Engineer: The target is a bacterial heme-binding protein, and the site spans helices, loops and a little strand.

Target sequence: MPELTLEYANHLIATGISAAEAEGMKAVFAIVDTGANLVAFARMDDAWLASNELAIAKARTSVIFQAPTAALAAPIEIGKPALHFDHVHSPGLLLVGGGVPLLDTDGTLIGGLGASGGSPDQDDALARAASS

Starting 77-residue minibinder: LEELRERLLNAPPDEAPAAALELLDAARRYYVMVDSNYSIIDAMIEDLRNARPSRMEGLFYESAAFVRSLELIHEYN

Backbone model:
């Protein structure tokens, strides 16, 4: 059962960087723990400036709501119950694709991963590739 | 902000950079009280000014999605 260690986080980031390279993307990756605290971060050369904070925000949001941020960005599904009042006050929320929760083999949340470097759909695919 | 976002998403490629900057500038004025989002907006504006043509489309979509996210979060406050 993988715990969220720095070694594991760096492995996921390396996987994400390889996926970004295959698509010709320059991306930023961020990994947070279950408290939404930053564990690991990497910025590929020439990635957008905004991607630094976007990746962190996507990782945090995926942990706070325990859902891919792409699913949260489908905003107008009726009754958006994922957005409770208490969660709205959390700083750095971002309802944009590219964040995914990290689960252990039992399906237990161990953290979150965020990726930013393209469109929301590209970022979502990249985050899923990194965490697979 | 919804009108500006839709205009960006519908803009032809030669108008999209100006539309994106207009959207982000308007969002900056509207959401000045969201500290982390403010720094992200400034960074996105700089990225748009420096982006290579091959990367501009993704940046337009990410900008529009970001502003949409701000609107949704603000609506719940």
């Amino acid at each position: 059962m993988p715990e969220l260690t720095l070694e594991y986080a760096n492995h996921l980031i390396a996987t994400g960087i390889s996926a970004a390279e295959a698509e010709g993307m320059k991306a930023v990756f961020a990994i947070v723990d279950t408290g939404a605290n930053l564990v690991a971060f990497a910025r590929m050369d020439d990635a957008w400036l905004a991607s630094n904070e976007l990746a962190i925000a996507k990782a945090r949001t995926s942990v706070i709501f325990q859902a891919p941020t792409a699913a949260l960005a489908a905003p107008i599904e009726i009754g958006k119950p994922a957005l409770h009042f208490d969660h709205v006050h959390s700083p750095g929320l971002l309802l944009v694709g590219g964040g995914v929760p990290l689960l252990d083999t039992d399906g237990t949340l161990i953290g979150g991963l965020g990726a930013s470097g393209g469109s929301p759909d590209q970022d979502d695919a990249l985050a899923r590739a990194a965490s697979s | 902000l919804e009108e500006l976002r839709e205009r960006l998403l519908n803009a032809p490629p030669d108008e999209a950079p100006a539309a994106a900057l207009e959207l982000l500038d308007a969002a900056r004025r509207y959401y000045v009280m969201v500290d982390s989002n403010y720094s992200i907006i400034d960074a996105m504006i700089e990225d748009l000014r420096n982006a290579r043509p091959s990367r501009m489309e993704g940046l337009f979509y990410e900008s529009a999605a970001f502003v949409r996210s701000l609107e949704l979060i603000h609506e719940y406050n």

Analyst: All structures and binding effects here are computed estimates, untested by experiment. Each mutant is compared with the parent sequence, the best binder so far.

Engineer: Take E46R, R52K and L59Y. Binder Glu46 rests on target Leu49 and binder Leu59 on target Trp48, while Arg52, in a binder loop, has no steady partner. Claim: this mutant binds better. Agree or disagree?

Analyst: Disagree; it is predicted to bind worse. Its placement is uncertain, so contacts cannot explain why.

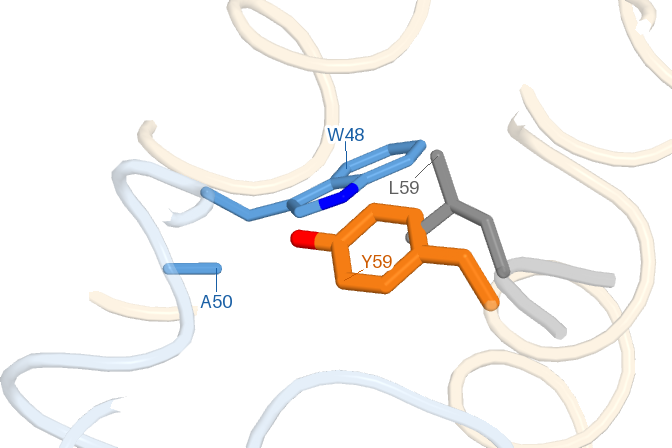
L59Y near target Trp48 and Ala50, with the old side chain gray, the new one orange and target residues blue. Throughout, dashed lines are the polar contacts of just the one model drawn; only those that persist from model to model count as bonds in the text.

Engineer: Do R55Q, G58N and F60I improve or spoil binding? Binder Arg55 lies against target Lys26 and Trp48 and hydrogen-bonds to the Asp46 backbone. The binder's Gly58 only grazes the target, and Phe60 has no lasting contact.

Analyst: Seemingly neither, by prediction, and the pose is unreliable. The parent sequence stays.

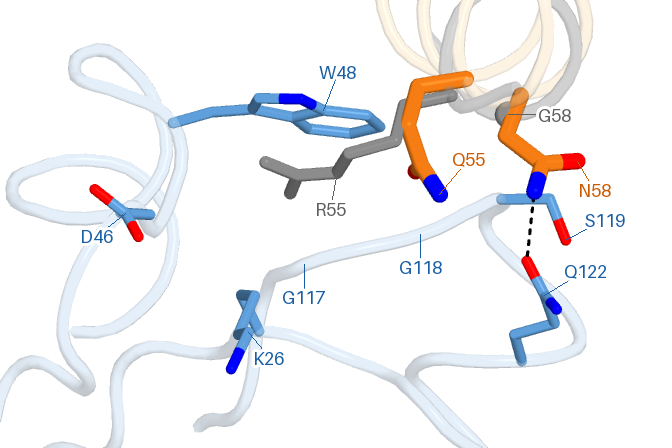
R55Q and G58N near target Lys26, Asp46, Trp48 and Ser119.

Engineer: Classify D47S, L59D and Y76I. Binder Asp47 touches target Trp48 and hydrogen-bonds to the Leu49 and Ala50 backbone; binder Tyr76 meets target Leu83.

Analyst: Affinity-reducing, as modelled, with no dependable pose. Serine may be too short for those bonds, and aspartate may suit the tryptophan poorly.

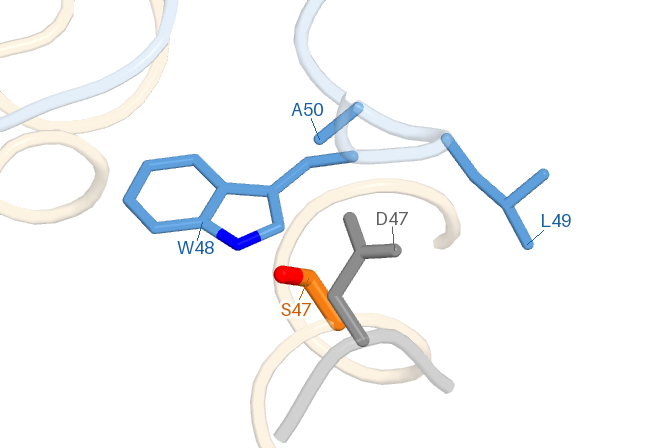
D47S laid onto the parent's pose, with target Trp48, Leu49 and Ala50.

Engineer: Characterise N37V, R55Y and S69W. Besides the loop arginine, these replace binder Asn37, which lacks a steady partner, and Ser69, which hydrogen-bonds to the target's Leu95 backbone.

Analyst: Impaired predicted binding. The geometry is unresolved, though tryptophan could crowd that backbone.

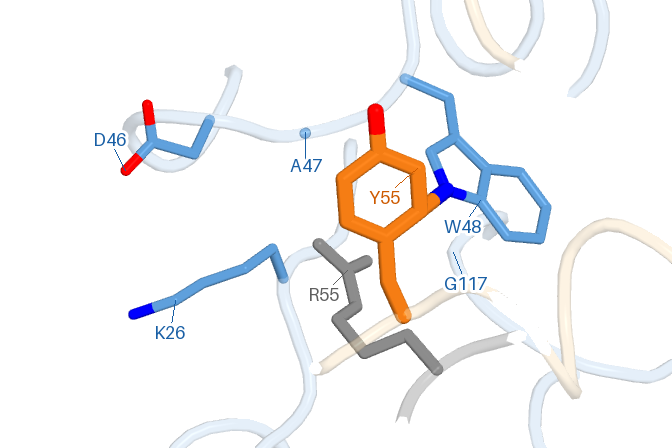
R55Y near target Lys26, Asp46 and Trp48.

Engineer: E46R, R52S and L59Y revisit the contacts with target Leu49 and Trp48. I claim better binding. Agreed?

Analyst: No, it is expected to bind worse, and no clear pose emerges. With either replacement at binder position 52 losing, suspicion falls on the shared changes.

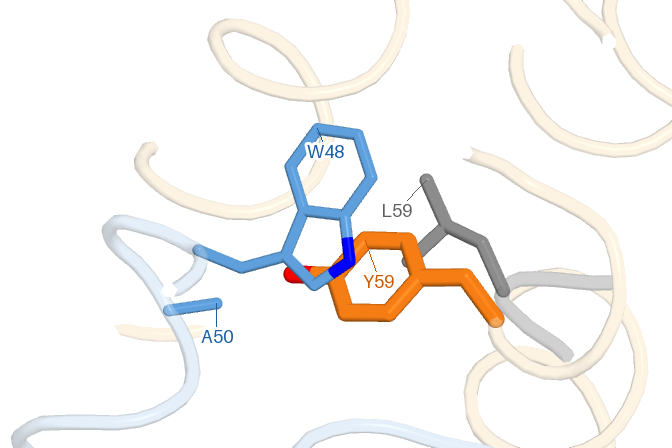
L59Y beside target Trp48 and Ala50.

Engineer: Do A65Y and I73Y help or spoil binding? On binder helix 4, Ala65 touches target Val96, and Ile73 touches target Leu93 and Leu95.

Analyst: They tend to spoil predicted binding. The rings may be too bulky, but their placement is unknown.

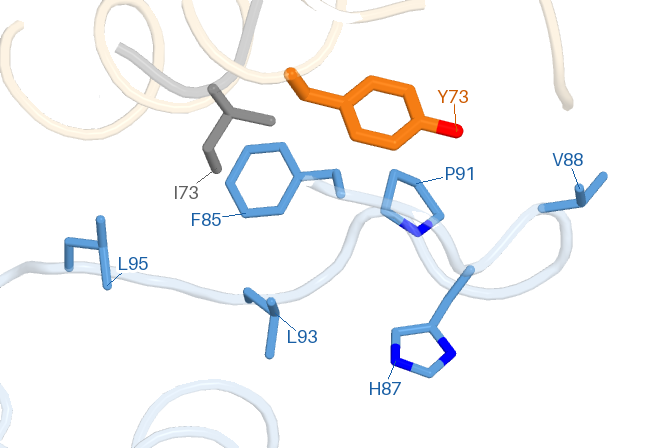
I73Y near target Phe85, Leu93 and Leu95.

Engineer: Classify M44L, A65R and S69I. The old residues contact target Ala50, Val96 and Leu95, respectively.

Analyst: Predicted affinity-reducing, without a trustworthy pose. Possibly it matters that isoleucine lacks serine's hydroxyl, or that arginine brings charge to a nonpolar contact.

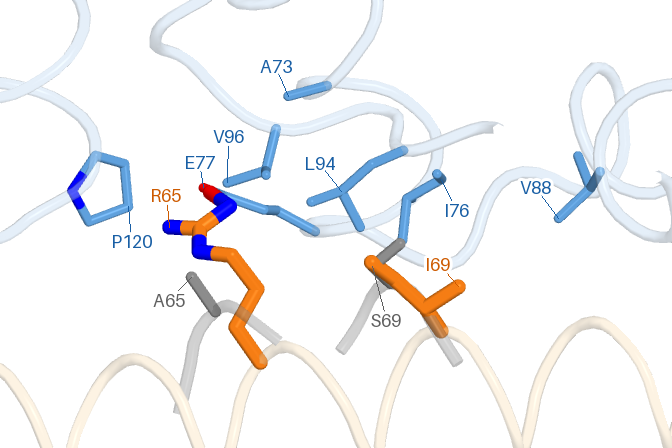
A65R and S69I near target Ile76, Leu94 and Val96.

Engineer: Characterise I40Y, R55F and Y76V. Binder Ile40 sits against target Glu53 and Leu54; the other two positions meet target Trp48 and Leu83.

Analyst: Impaired binding, as computed. The pose is unsettled and no single change can be blamed. The starting design remains the parent sequence.

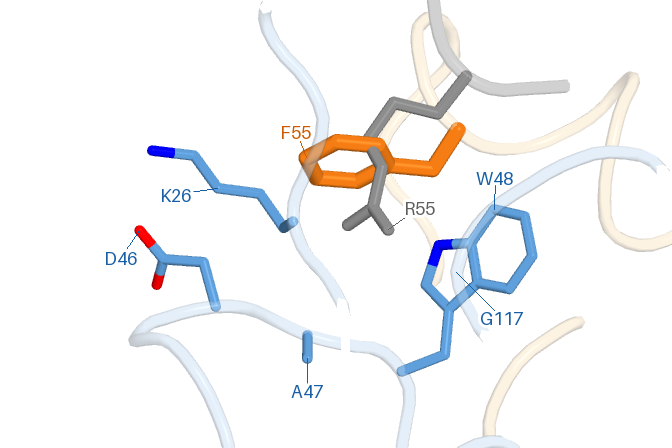
R55F near target Lys26, Asp46 and Trp48.

Engineer: D47S, L59N and R68V replace two binder residues touching target Trp48, plus an arginine that skims target Pro75 and Ile76. Claim: this binds better.

Analyst: Disagree; predicted binding is worse. Contacts are uncertain, but losing binder Asp47's backbone bonds is again a plausible cost.

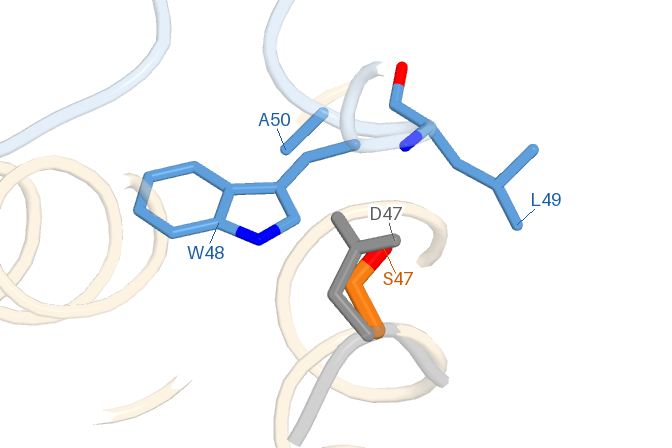
D47S overlaid on the parent's pose, with target Trp48, Leu49 and Ala50.

Engineer: Do N37Y and M56Q improve or spoil things? Neither old residue, on binder helices 3 and 4 respectively, holds a steady contact.

Analyst: They greatly improve predicted binding, and both enter the parent sequence. Binder Tyr37 lies on target Gly92 and hydrogen-bonds to the Leu93 backbone, while binder Gln56 stays unengaged. The binder loses Ser39's bond to target Glu53 and Phe66's contact with target Leu54. Glycine leaves backbone accessible to a ring, which may explain the gain, though neither change appears alone.

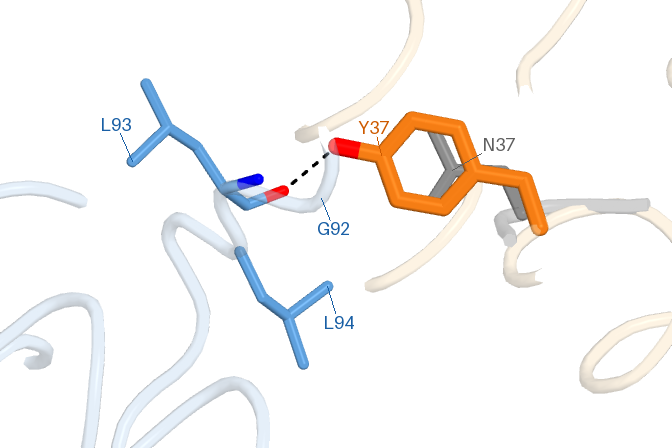
N37Y beside target Gly92, Leu93 and Leu94.

Engineer: Classify Y30E, R52K and S69N. Of the old binder residues, only Ser69 has a steady partner, target Leu95.

Analyst: Strongly affinity-reducing in the prediction. Binder Asn69 bonds to the backbone of target Leu93 and Leu95 and touches Leu94. Binder Ser39 regains its bond, while Leu72 leaves target Leu95. These contacts do not explain so large a drop.

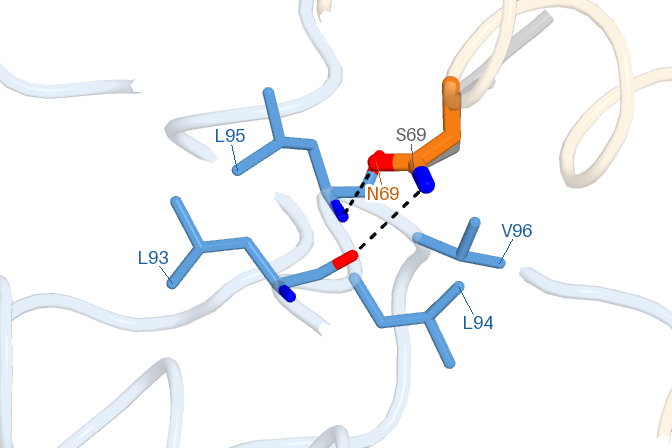
S69N beside target Leu93, Leu94 and Leu95.

Engineer: Characterise S36V with S69N. Binder Ser36 brushes target Glu53 and Gly92, and Ser69 has its backbone bond.

Analyst: Severely impaired predicted binding, with no reliable pose to explain it.

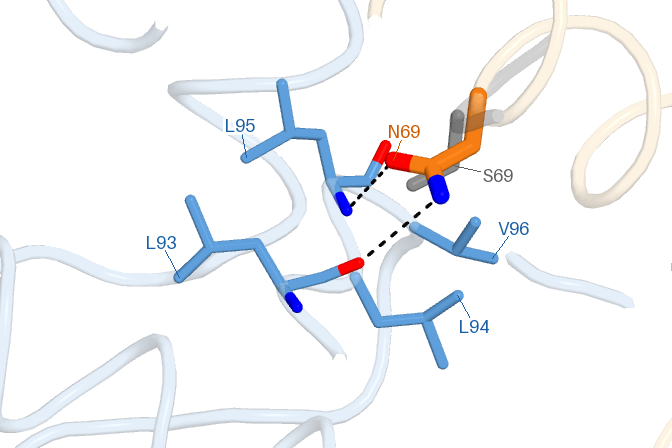
S69N with target Leu93 through Val96.

Engineer: E46L alters the contact with target Leu49. Alongside it, E62W replaces a glutamate that touches target Leu54, salt-bridges Lys58 and hydrogen-bonds to Ser116, but lies near like-charged Asp123. A better binder: agree or disagree?

Analyst: Disagree; it is modelled as far worse. Placement is uncertain, but tryptophan cannot keep the salt bridge, which may outweigh any relief of repulsion.

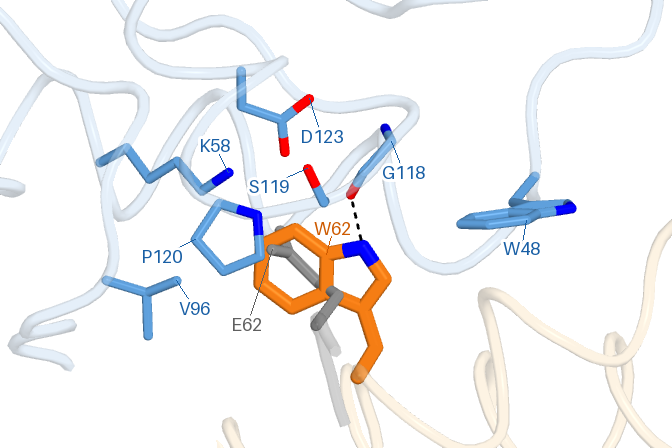
E62W near target Trp48, Lys58 and Asp123.

Engineer: Do V34P, S36V and R52K improve or spoil binding? The binder's loop residue Val34 grazes target Pro91 and Gly92, its Ser36 is similarly marginal, and its Arg52 is unengaged.

Analyst: They improve predicted binding, and all carry forward. Binder Pro34 settles against target Pro91, and Tyr37 adds a bond to target Gly92's backbone. Binder Val36 remains marginal and Lys52 free. Proline may steady the loop, but its effect is not isolated.

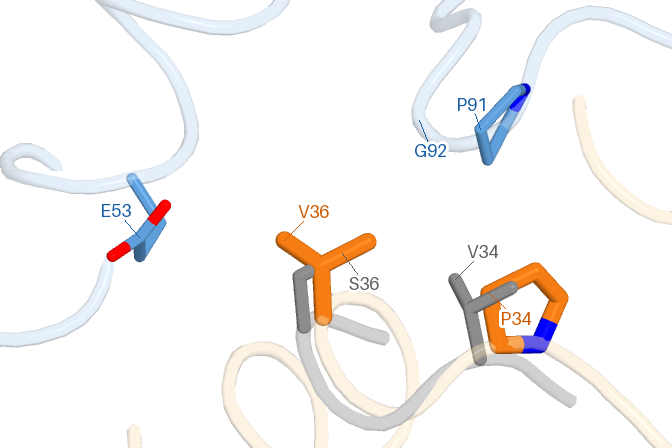
S36V and V34P near target Glu53, Pro91 and Gly92.

Engineer: Classify Y37D, E46R and L59Y. The old tyrosine bonds to target Gly92 and Leu93; the others touch target Leu49 and Trp48.

Analyst: Predicted to be strongly affinity-reducing. Binder Arg46 and Tyr59 keep those partners, but Asp37 hardly reaches target Gly92. Losing the ring and its bonds probably outweighs new contacts elsewhere with target Trp48 and Phe85.

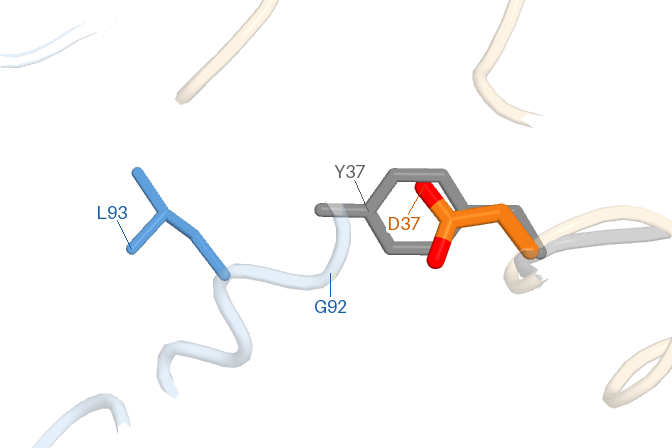
Y37D beside target Gly92 and Leu93.

Engineer: Characterise Y30E, S63I and S69N. Binder Tyr30 and Ser63 lack steady contacts, while Ser69 bonds to target Leu95.

Analyst: Improved predicted binding, so all three join the parent sequence. Binder Asn69 again bridges the target's Leu93 and Leu95 backbone and touches Leu94. Binder Tyr37 loses its bond to target Gly92, and Met44 its contact with target Ala50. An amide suits exposed backbone, yet the same bonds appeared in a much poorer mutant. S63I or the newer parent may matter; contacts do not settle it.

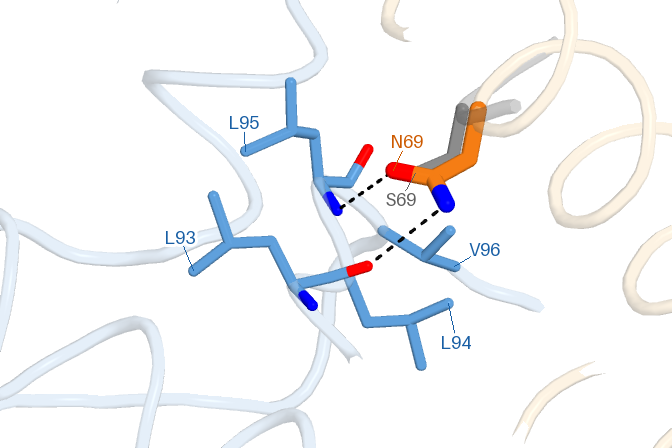
S69N near target Leu93, Leu94 and Leu95.

Engineer: V36S, Y37I and L59Y replace a marginal valine, the tyrosine on target Gly92 and Leu93, and the leucine on target Trp48. Claim: binding improves.

Analyst: Disagree; it is predicted to worsen. Binder Ser36 and Ile37 only skim target Gly92, while Tyr59 retains target Trp48. Isoleucine cannot make tyrosine's hydrogen bond, a likely cost despite added contacts with target Trp48, Val88 and Ser119.

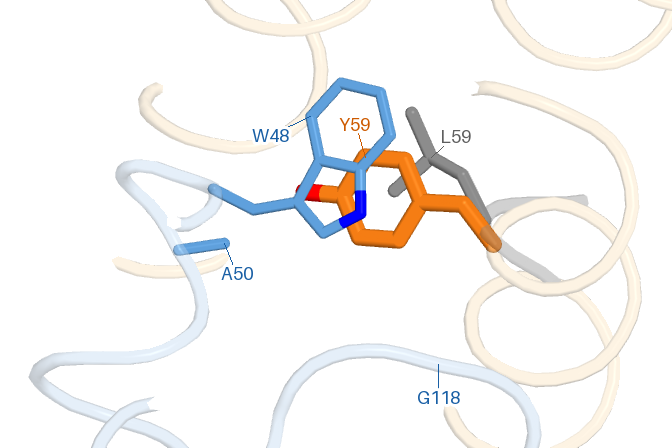
L59Y near target Trp48, Ala50 and Gly118.

Engineer: Do Y37D, E46R and N50V help or spoil binding? They replace that same tyrosine, the glutamate on target Leu49 and an unengaged asparagine.

Analyst: They tend to spoil it, as modelled. Binder Arg46 keeps target Leu49, Val50 finds no partner, and Asp37 scarcely meets target Gly92. The missing tyrosine is again the likeliest cause.

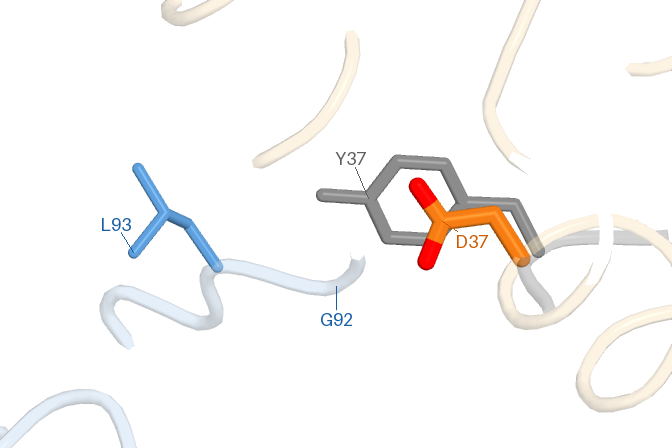
Y37D with target Gly92 and Leu93.

Engineer: Which design is best overall?

Analyst: The one carrying Y30E, V34P, S36V, N37Y, R52K, M56Q, S63I and S69N. It is predicted to bind far better than the start, with a confidently modelled interface.

Final sequence: LEELRERLLNAPPDEAPAAALELLDAARREYVMPDVYYSIIDAMIEDLRNAKPSRQEGLFYEIAAFVRNLELIHEYN

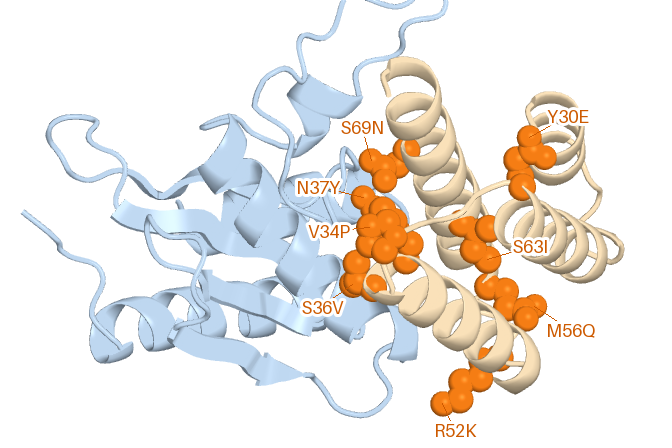
The final complex, target pale blue and binder pale orange, with side chains that differ from the start as orange spheres.

Engineer: What does this target want from a binder?

Analyst: The predictions favor side chains that hydrogen-bond to its backbone: binder Tyr37 to target Leu93, Asp47 to target Leu49 and Ala50, and, depending on the surrounding sequence, Asn69 to target Leu93 and Leu95. Binder Arg55 bonds to backbone too, though one mutant loses it without evident cost.

The favored design also sets nonpolar or aromatic groups on nonpolar patches: binder Pro34 on target Pro91, Ile40 on Leu54, Leu59 on Trp48, a small Ala65 on Val96, Phe66 on Leu94, and Tyr76 on Leu83 and Phe85. Acidic binder Glu62 and Glu75 pair with target Lys58 and Lys80.

The predictions disfavor mutants that replace binder Tyr37, remove the acids at 47 or 62, swap out Leu59, or put large side chains at 65 or hydrophobic ones at 69. Since every change comes with others, each preference remains an inference.